Researcher: The target is an HPt domain-containing protein from Gimesia, possibly one domain of it: MSNSNTTNKAGQWHLIDGGRILDMAIGDTDFLAELIDLFLSIVPEQMCEISLAIERKDAATLAITAHGFKGTVANYTKAEPYLLLQELEDLGKSNRLQEASISYVELENEMQELISELNMFMAQVCH

The starting nanobody, numbered sequentially like the target: EVQLVESGGGVVQPGGSLRLSCVASRITLGTYRMAWYRQTPGNQRDWLATILRTGSTYYADSVKGRFTVSRDNAKNTVYLQMNSLRPEDTALYYCRDILRNYWGQGTLVTVSS

Every structure and binding effect here is computed, not measured.

What do p.Arg33Ser and p.Ile98Thr do to the binder?

Modeller: Arg33, in CDR1, hydrogen-bonds to target Ser103; Ile98, in CDR3, rests against target Glu87. The mutant is a large predicted loss, with no reliable pose. Perhaps the shorter side chains cannot reach.

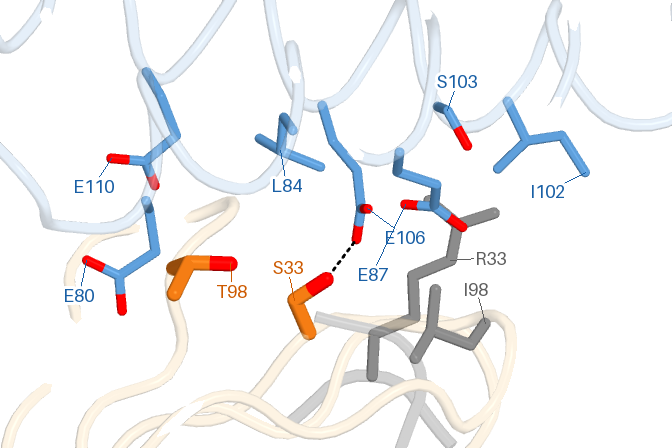
p.Arg33Ser and p.Ile98Thr near target Ser103 and Glu87, with old side chains gray, new ones orange and target residues blue. Each close-up shows one of several predicted models, with close polar atoms joined by dashes; only those that persist from model to model count as bonds in the text.

Researcher: And p.Ile98Thr with p.Thr50Lys?

Modeller: Ile98 meets target Glu87, while Thr50, in CDR2, has no stable partner. This mutant ranks better and becomes the parent. Lys50 forms salt bridges with target Glu87 and Glu106, and Thr98 only grazes Glu87. Binder Arg33 leaves Ser103 for Glu106 and Glu110, and binder Arg96 loses its bridge to Glu87. Positive charge between glutamates plausibly helps, though neither mutation is isolated.

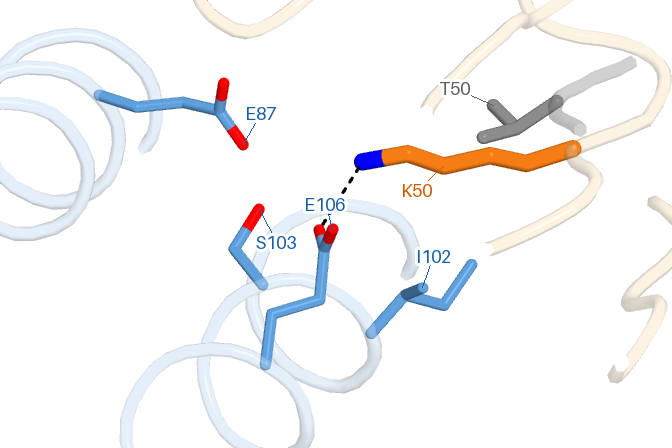
p.Thr50Lys with target Glu87 and Glu106.

Researcher: What about p.Thr98Arg and p.Leu99Ile?

Modeller: Thr98 skims target Glu87, and Leu99 lies against target Glu80, Leu83 and Leu84. The pair is far inferior by the score, and its placement is uncertain. Arginine may crowd the site, or isoleucine's earlier branch may fit poorly.

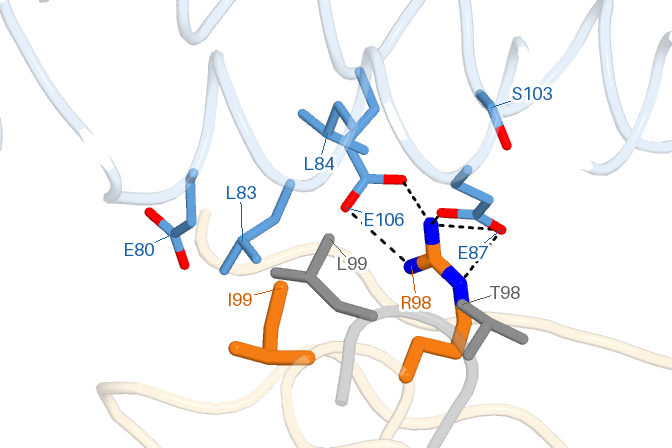
p.Thr98Arg and p.Leu99Ile near target Leu83, Leu84 and Glu87.

Researcher: Take p.Leu52Phe with p.Leu99Gln.

Modeller: Leu52, in CDR2, contacts target Ile102 and Glu106; Leu99 covers the target's leucines. The mutant is much less likely to bind, by the model, and has no dependable pose. The ring could be too bulky, and polar glutamine probably suits a hydrophobic patch badly.

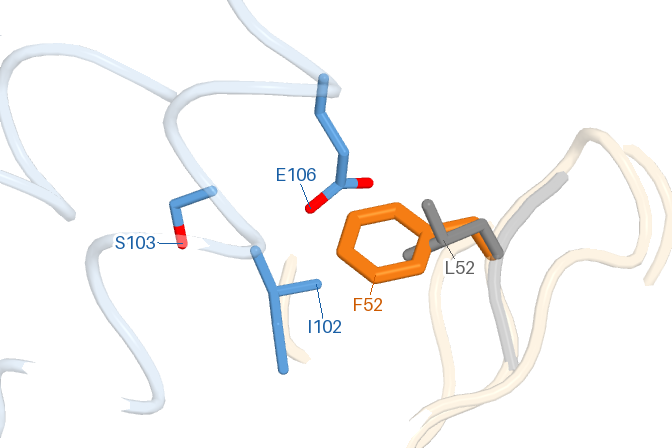
p.Leu52Phe laid onto the parent's pose, near target Ile102 and Glu106.

Researcher: How do p.Arg53Leu and p.Arg100Tyr fare?

Modeller: Arg53, in CDR2, pairs with target Glu110, and Arg100, in CDR3, with target Glu80. Replacing both is predicted to diminish binding sharply. No clear pose emerges, possibly because neutral side chains cannot form those salt bridges.

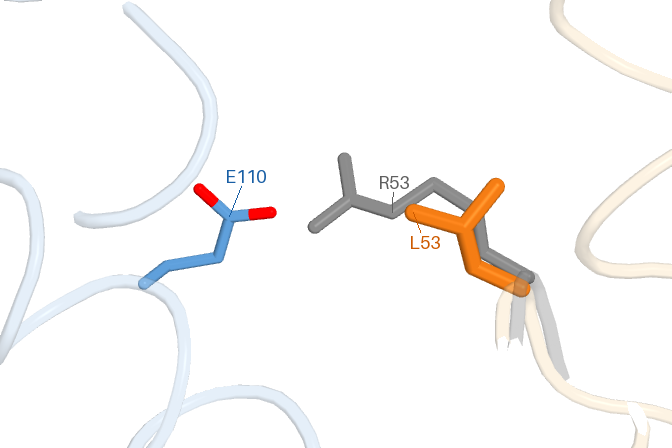
p.Arg53Leu laid onto the parent's pose, beside target Glu110.

Researcher: Suppose p.Arg100Tyr comes with p.Arg33Tyr.

Modeller: Arg100 bridges to target Glu80, and Arg33 to target Glu106 and Glu110. This ranks far worse, without a trustworthy complex. Tyrosine can donate a hydrogen bond, but may be a poor substitute for charge here.

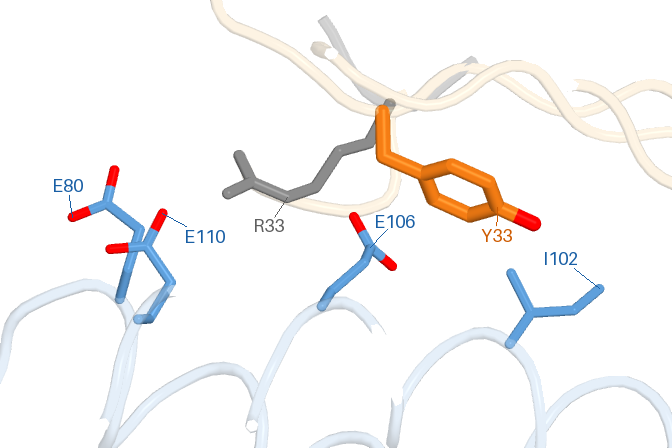
p.Arg33Tyr laid onto the parent's pose, near target Glu106 and Glu110.

Researcher: And swapping neighbours, with p.Leu52Arg and p.Arg53Leu?

Modeller: Leu52 sits against target Ile102 and Glu106, while Arg53 reaches target Glu110. The swap brings a steep predicted loss and an unresolved pose. Net charge is unchanged, so where the charge sits seems to matter.

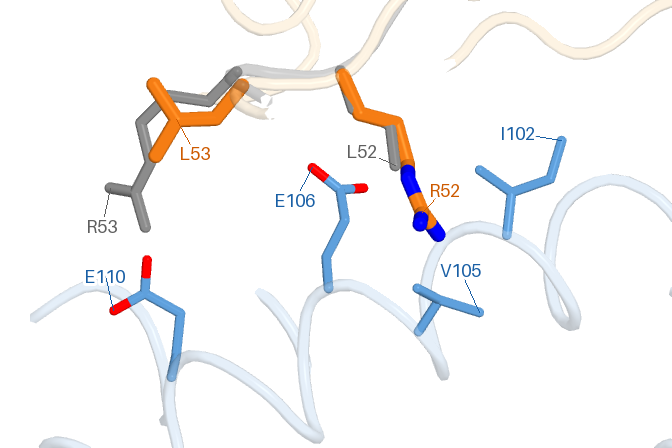
p.Leu52Arg and p.Arg53Leu laid onto the parent's pose, near target Ile102, Glu106 and Glu110.

Researcher: What happens with p.Arg33Asn and p.Thr98Ile?

Modeller: Arg33 engages target Glu106 and Glu110; Thr98 brushes target Glu87. By the score, the mutant is greatly inferior, and no firm arrangement appears. Restoring the original isoleucine apparently cannot offset the missing salt bridges, and may itself contribute.

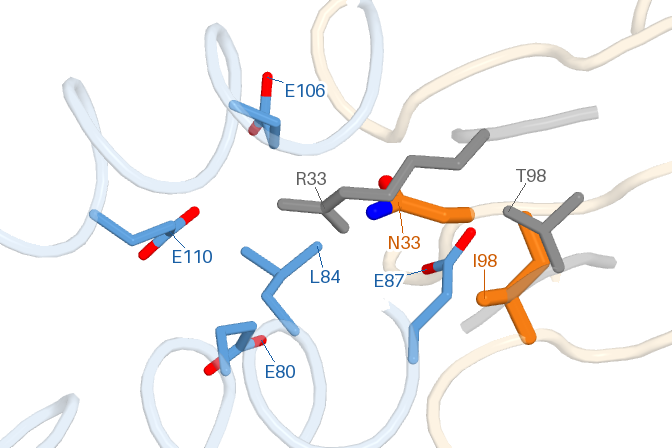
p.Arg33Asn and p.Thr98Ile near target Glu87, Glu106 and Glu110.

Researcher: Consider p.Arg33His with p.Arg53Phe.

Modeller: Both arginines pair with target Glu110, and Arg33 also with Glu106. Binding becomes far less likely, by the model, which cannot place the nanobody reliably. Histidine is mostly neutral and phenylalanine nonpolar, so those glutamates probably lack partners.

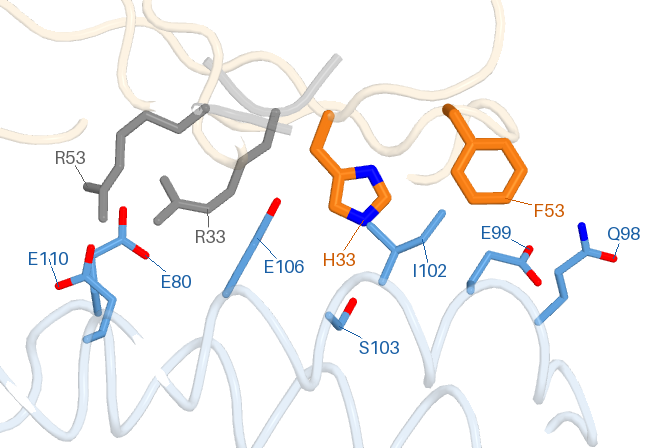
p.Arg33His and p.Arg53Phe near target Glu106 and Glu110.

Researcher: What of p.Leu52Ile and p.Tyr58Arg?

Modeller: Leu52 and Tyr58, both in CDR2, lean on target Ile102. Together the mutations give a major predicted loss, with the pose in doubt. Arginine may cover that hydrophobic residue less well than a ring, though isoleucine could share the blame.

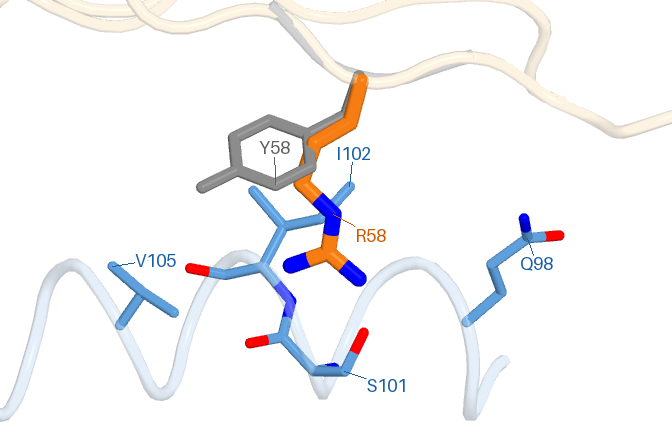
p.Tyr58Arg laid onto the parent's pose, near target Ile102 and Val105.

Researcher: And p.Arg33Asn with p.Arg53Tyr?

Modeller: The arginines supply salt bridges to target Glu106 and Glu110. The mutant ranks about level with the parent, which stays. It docks differently: Asn33 hydrogen-bonds to target Glu106, and Tyr53 lies against target Glu99 and Ile102. These contacts may compensate, suggesting that the charges matter for the parent's pose rather than for every pose.

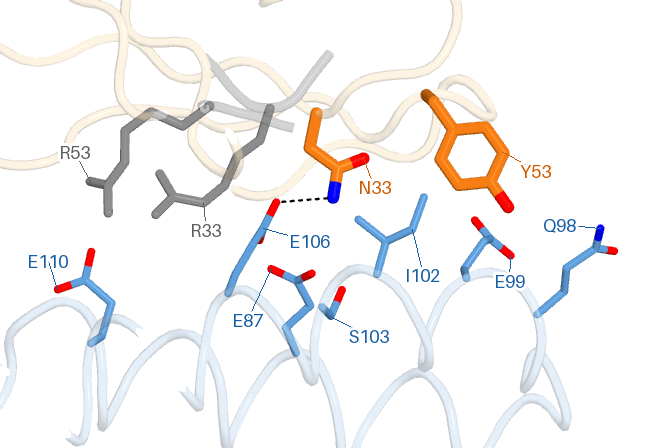
p.Arg33Asn and p.Arg53Tyr with target Glu99, Ile102 and Glu106.

Researcher: How about p.Arg33Tyr with p.Leu99Lys?

Modeller: Arg33 pairs with target Glu106 and Glu110, and Leu99 contacts target Glu80, Leu83 and Leu84. The change is predicted to diminish binding greatly, leaving no settled pose. Besides the lost bridges, putting a charge against leucines is probably costly.

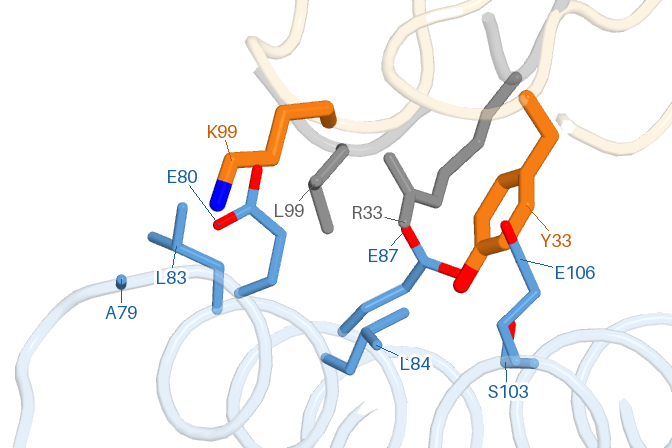
p.Arg33Tyr and p.Leu99Lys laid onto the parent's pose, near target Leu83, Leu84 and Glu106.

Researcher: Take p.Arg33Gly and p.Lys50Thr.

Modeller: Between them, Arg33 and Lys50 bridge to target Glu87, Glu106 and Glu110. The mutant ranks much worse, and its docking is unclear. Presumably too little positive charge remains facing this acidic stretch.

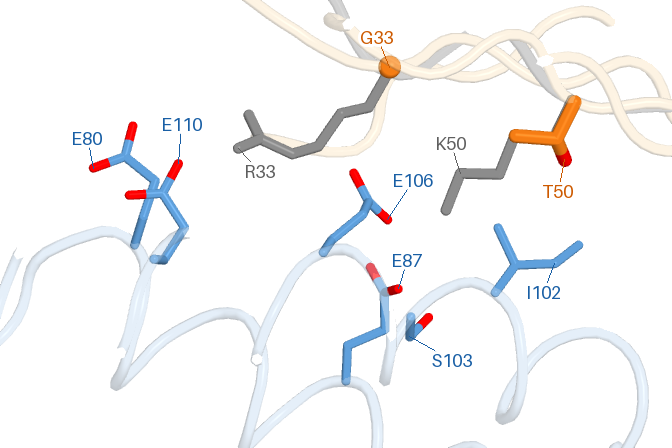
p.Arg33Gly and p.Lys50Thr laid onto the parent's pose, near target Glu87, Glu106 and Glu110.

Researcher: What do p.Lys50Phe and p.Thr98Lys give?

Modeller: Lys50 links target Glu87 and Glu106, while Thr98 hardly meets Glu87. The result is far inferior by the score, with no convincing pose. A lysine at 98 seemingly cannot stand in, or the ring fits badly between carboxylates.

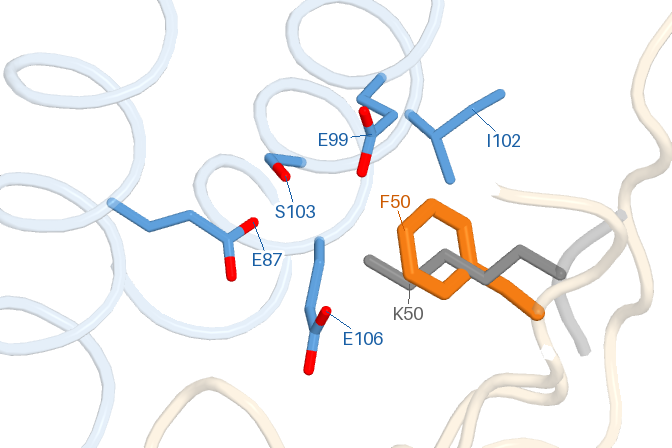
p.Lys50Phe near target Glu87 and Glu106.

Researcher: And p.Leu52Trp with p.Tyr59Ile?

Modeller: Leu52 touches target Ile102 and Glu106; Tyr59, in CDR2, just grazes target Gln98. A large predicted loss follows, and the placement is unreliable. As with phenylalanine, bulk at 52 is a suspect, but the second mutation clouds that reading.

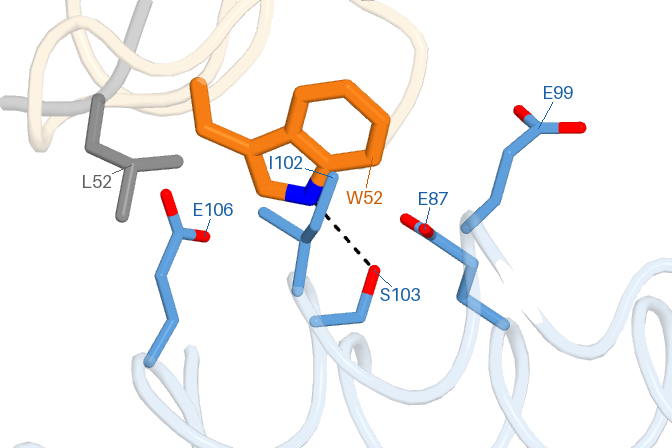
p.Leu52Trp near target Ile102 and Glu106.

Researcher: What about p.Leu99His and p.Arg100His?

Modeller: Leu99 nestles against the target's leucines, and Arg100 pairs with target Glu80. This mutant is much less likely to bind, by the model, and lacks a definite pose. Histidine probably reproduces neither hydrophobic packing nor a steady charge.

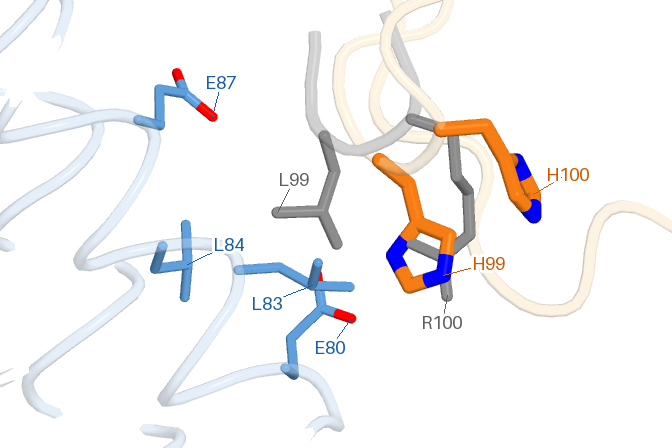
p.Leu99His and p.Arg100His near target Glu80, Leu83 and Leu84.

Researcher: How do p.Arg53Lys and p.Thr57Leu compare?

Modeller: Arg53 bridges to target Glu110, whereas Thr57, in CDR2, makes no lasting contact. The mutant is superior by the score and becomes the parent. Lys53 keeps the bridge, as expected from its charge, and Leu57 has no steady partner either. The contacts do not explain the gain.

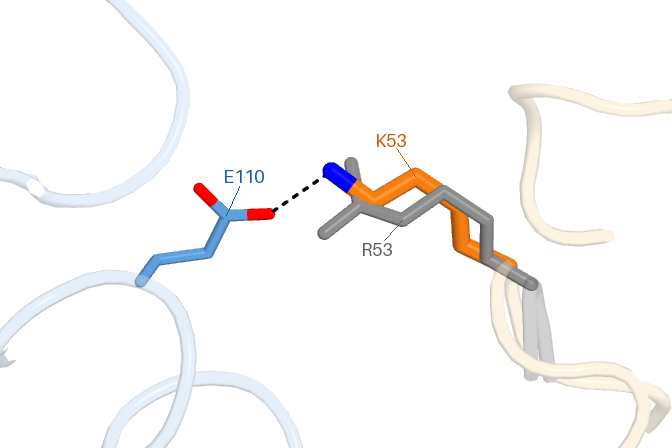
p.Arg53Lys beside target Glu110.

Researcher: And p.Tyr32Arg with p.Leu52Val?

Modeller: Tyr32, in CDR1, has no consistent target contact; Leu52 meets target Ile102 and Glu106. The pair is predicted to boost binding and is carried forward. Valine keeps only the Glu106 contact, and Arg32 finds no stable partner. A smaller side chain or extra charge near an acidic surface might help, but the contacts leave the cause open.

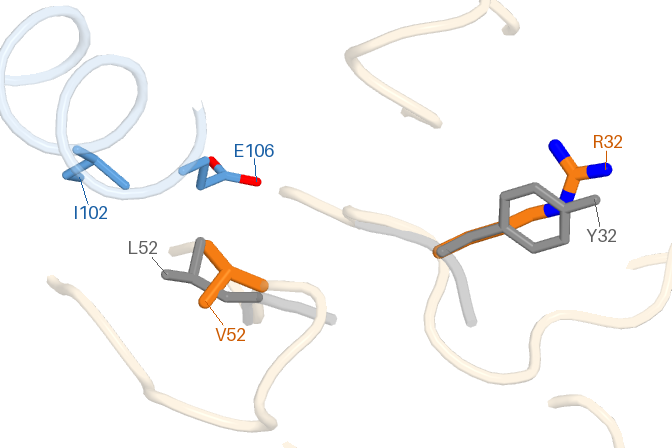
p.Tyr32Arg and p.Leu52Val with target Ile102 and Glu106.

Researcher: Which design is best overall?

Modeller: That last mutant, carrying p.Tyr32Arg, p.Thr50Lys, p.Leu52Val, p.Arg53Lys, p.Thr57Leu and p.Ile98Thr. It ranks far better than the start, with a confidently predicted interface.

Its sequence is: EVQLVESGGGVVQPGGSLRLSCVASRITLGTRRMAWYRQTPGNQRDWLAKIVKTGSLYYADSVKGRFTVSRDNAKNTVYLQMNSLRPEDTALYYCRDTLRNYWGQGTLVTVSS

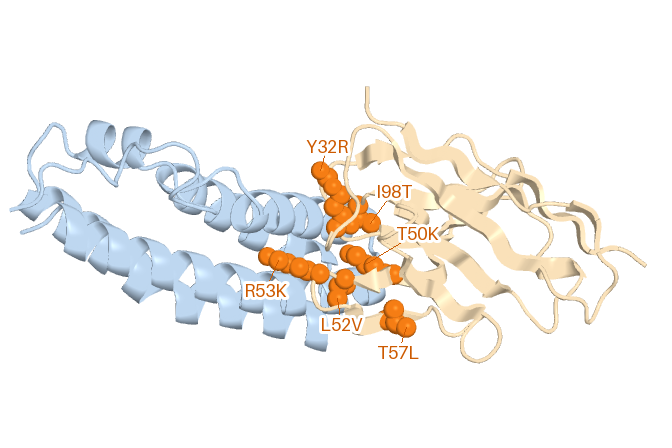
The final complex, with the target pale blue, the binder pale orange and side chains differing from the start as orange spheres.

Researcher: What does this target want from a binder?

Modeller: The predictions favor positive side chains placed against its helical glutamates: binder Arg33 at Glu106 and Glu110, Lys50 at Glu87 and Glu106, Lys53 at Glu110, and Arg100 at Glu80. Small, polar binder Thr98 now hydrogen-bonds to Glu87.

They also favor hydrophobic cover: binder Leu99 on target Leu83 and Leu84, Tyr58 on Ile102, and compact Val52 against Glu106. In the unchanged framework, Trp47 rests on target Gln98, Glu99 and Ile102, Tyr37 hydrogen-bonds to target Glu99, and Arg45 makes a backbone hydrogen bond with target Arg96.

They disfavor large side chains at binder positions 52 and 98, replacing Leu99, and removing the charges that form salt bridges, although Asn33 with Tyr53 holds level in another pose. Because the mutations come in pairs, each preference at a single position remains an inference.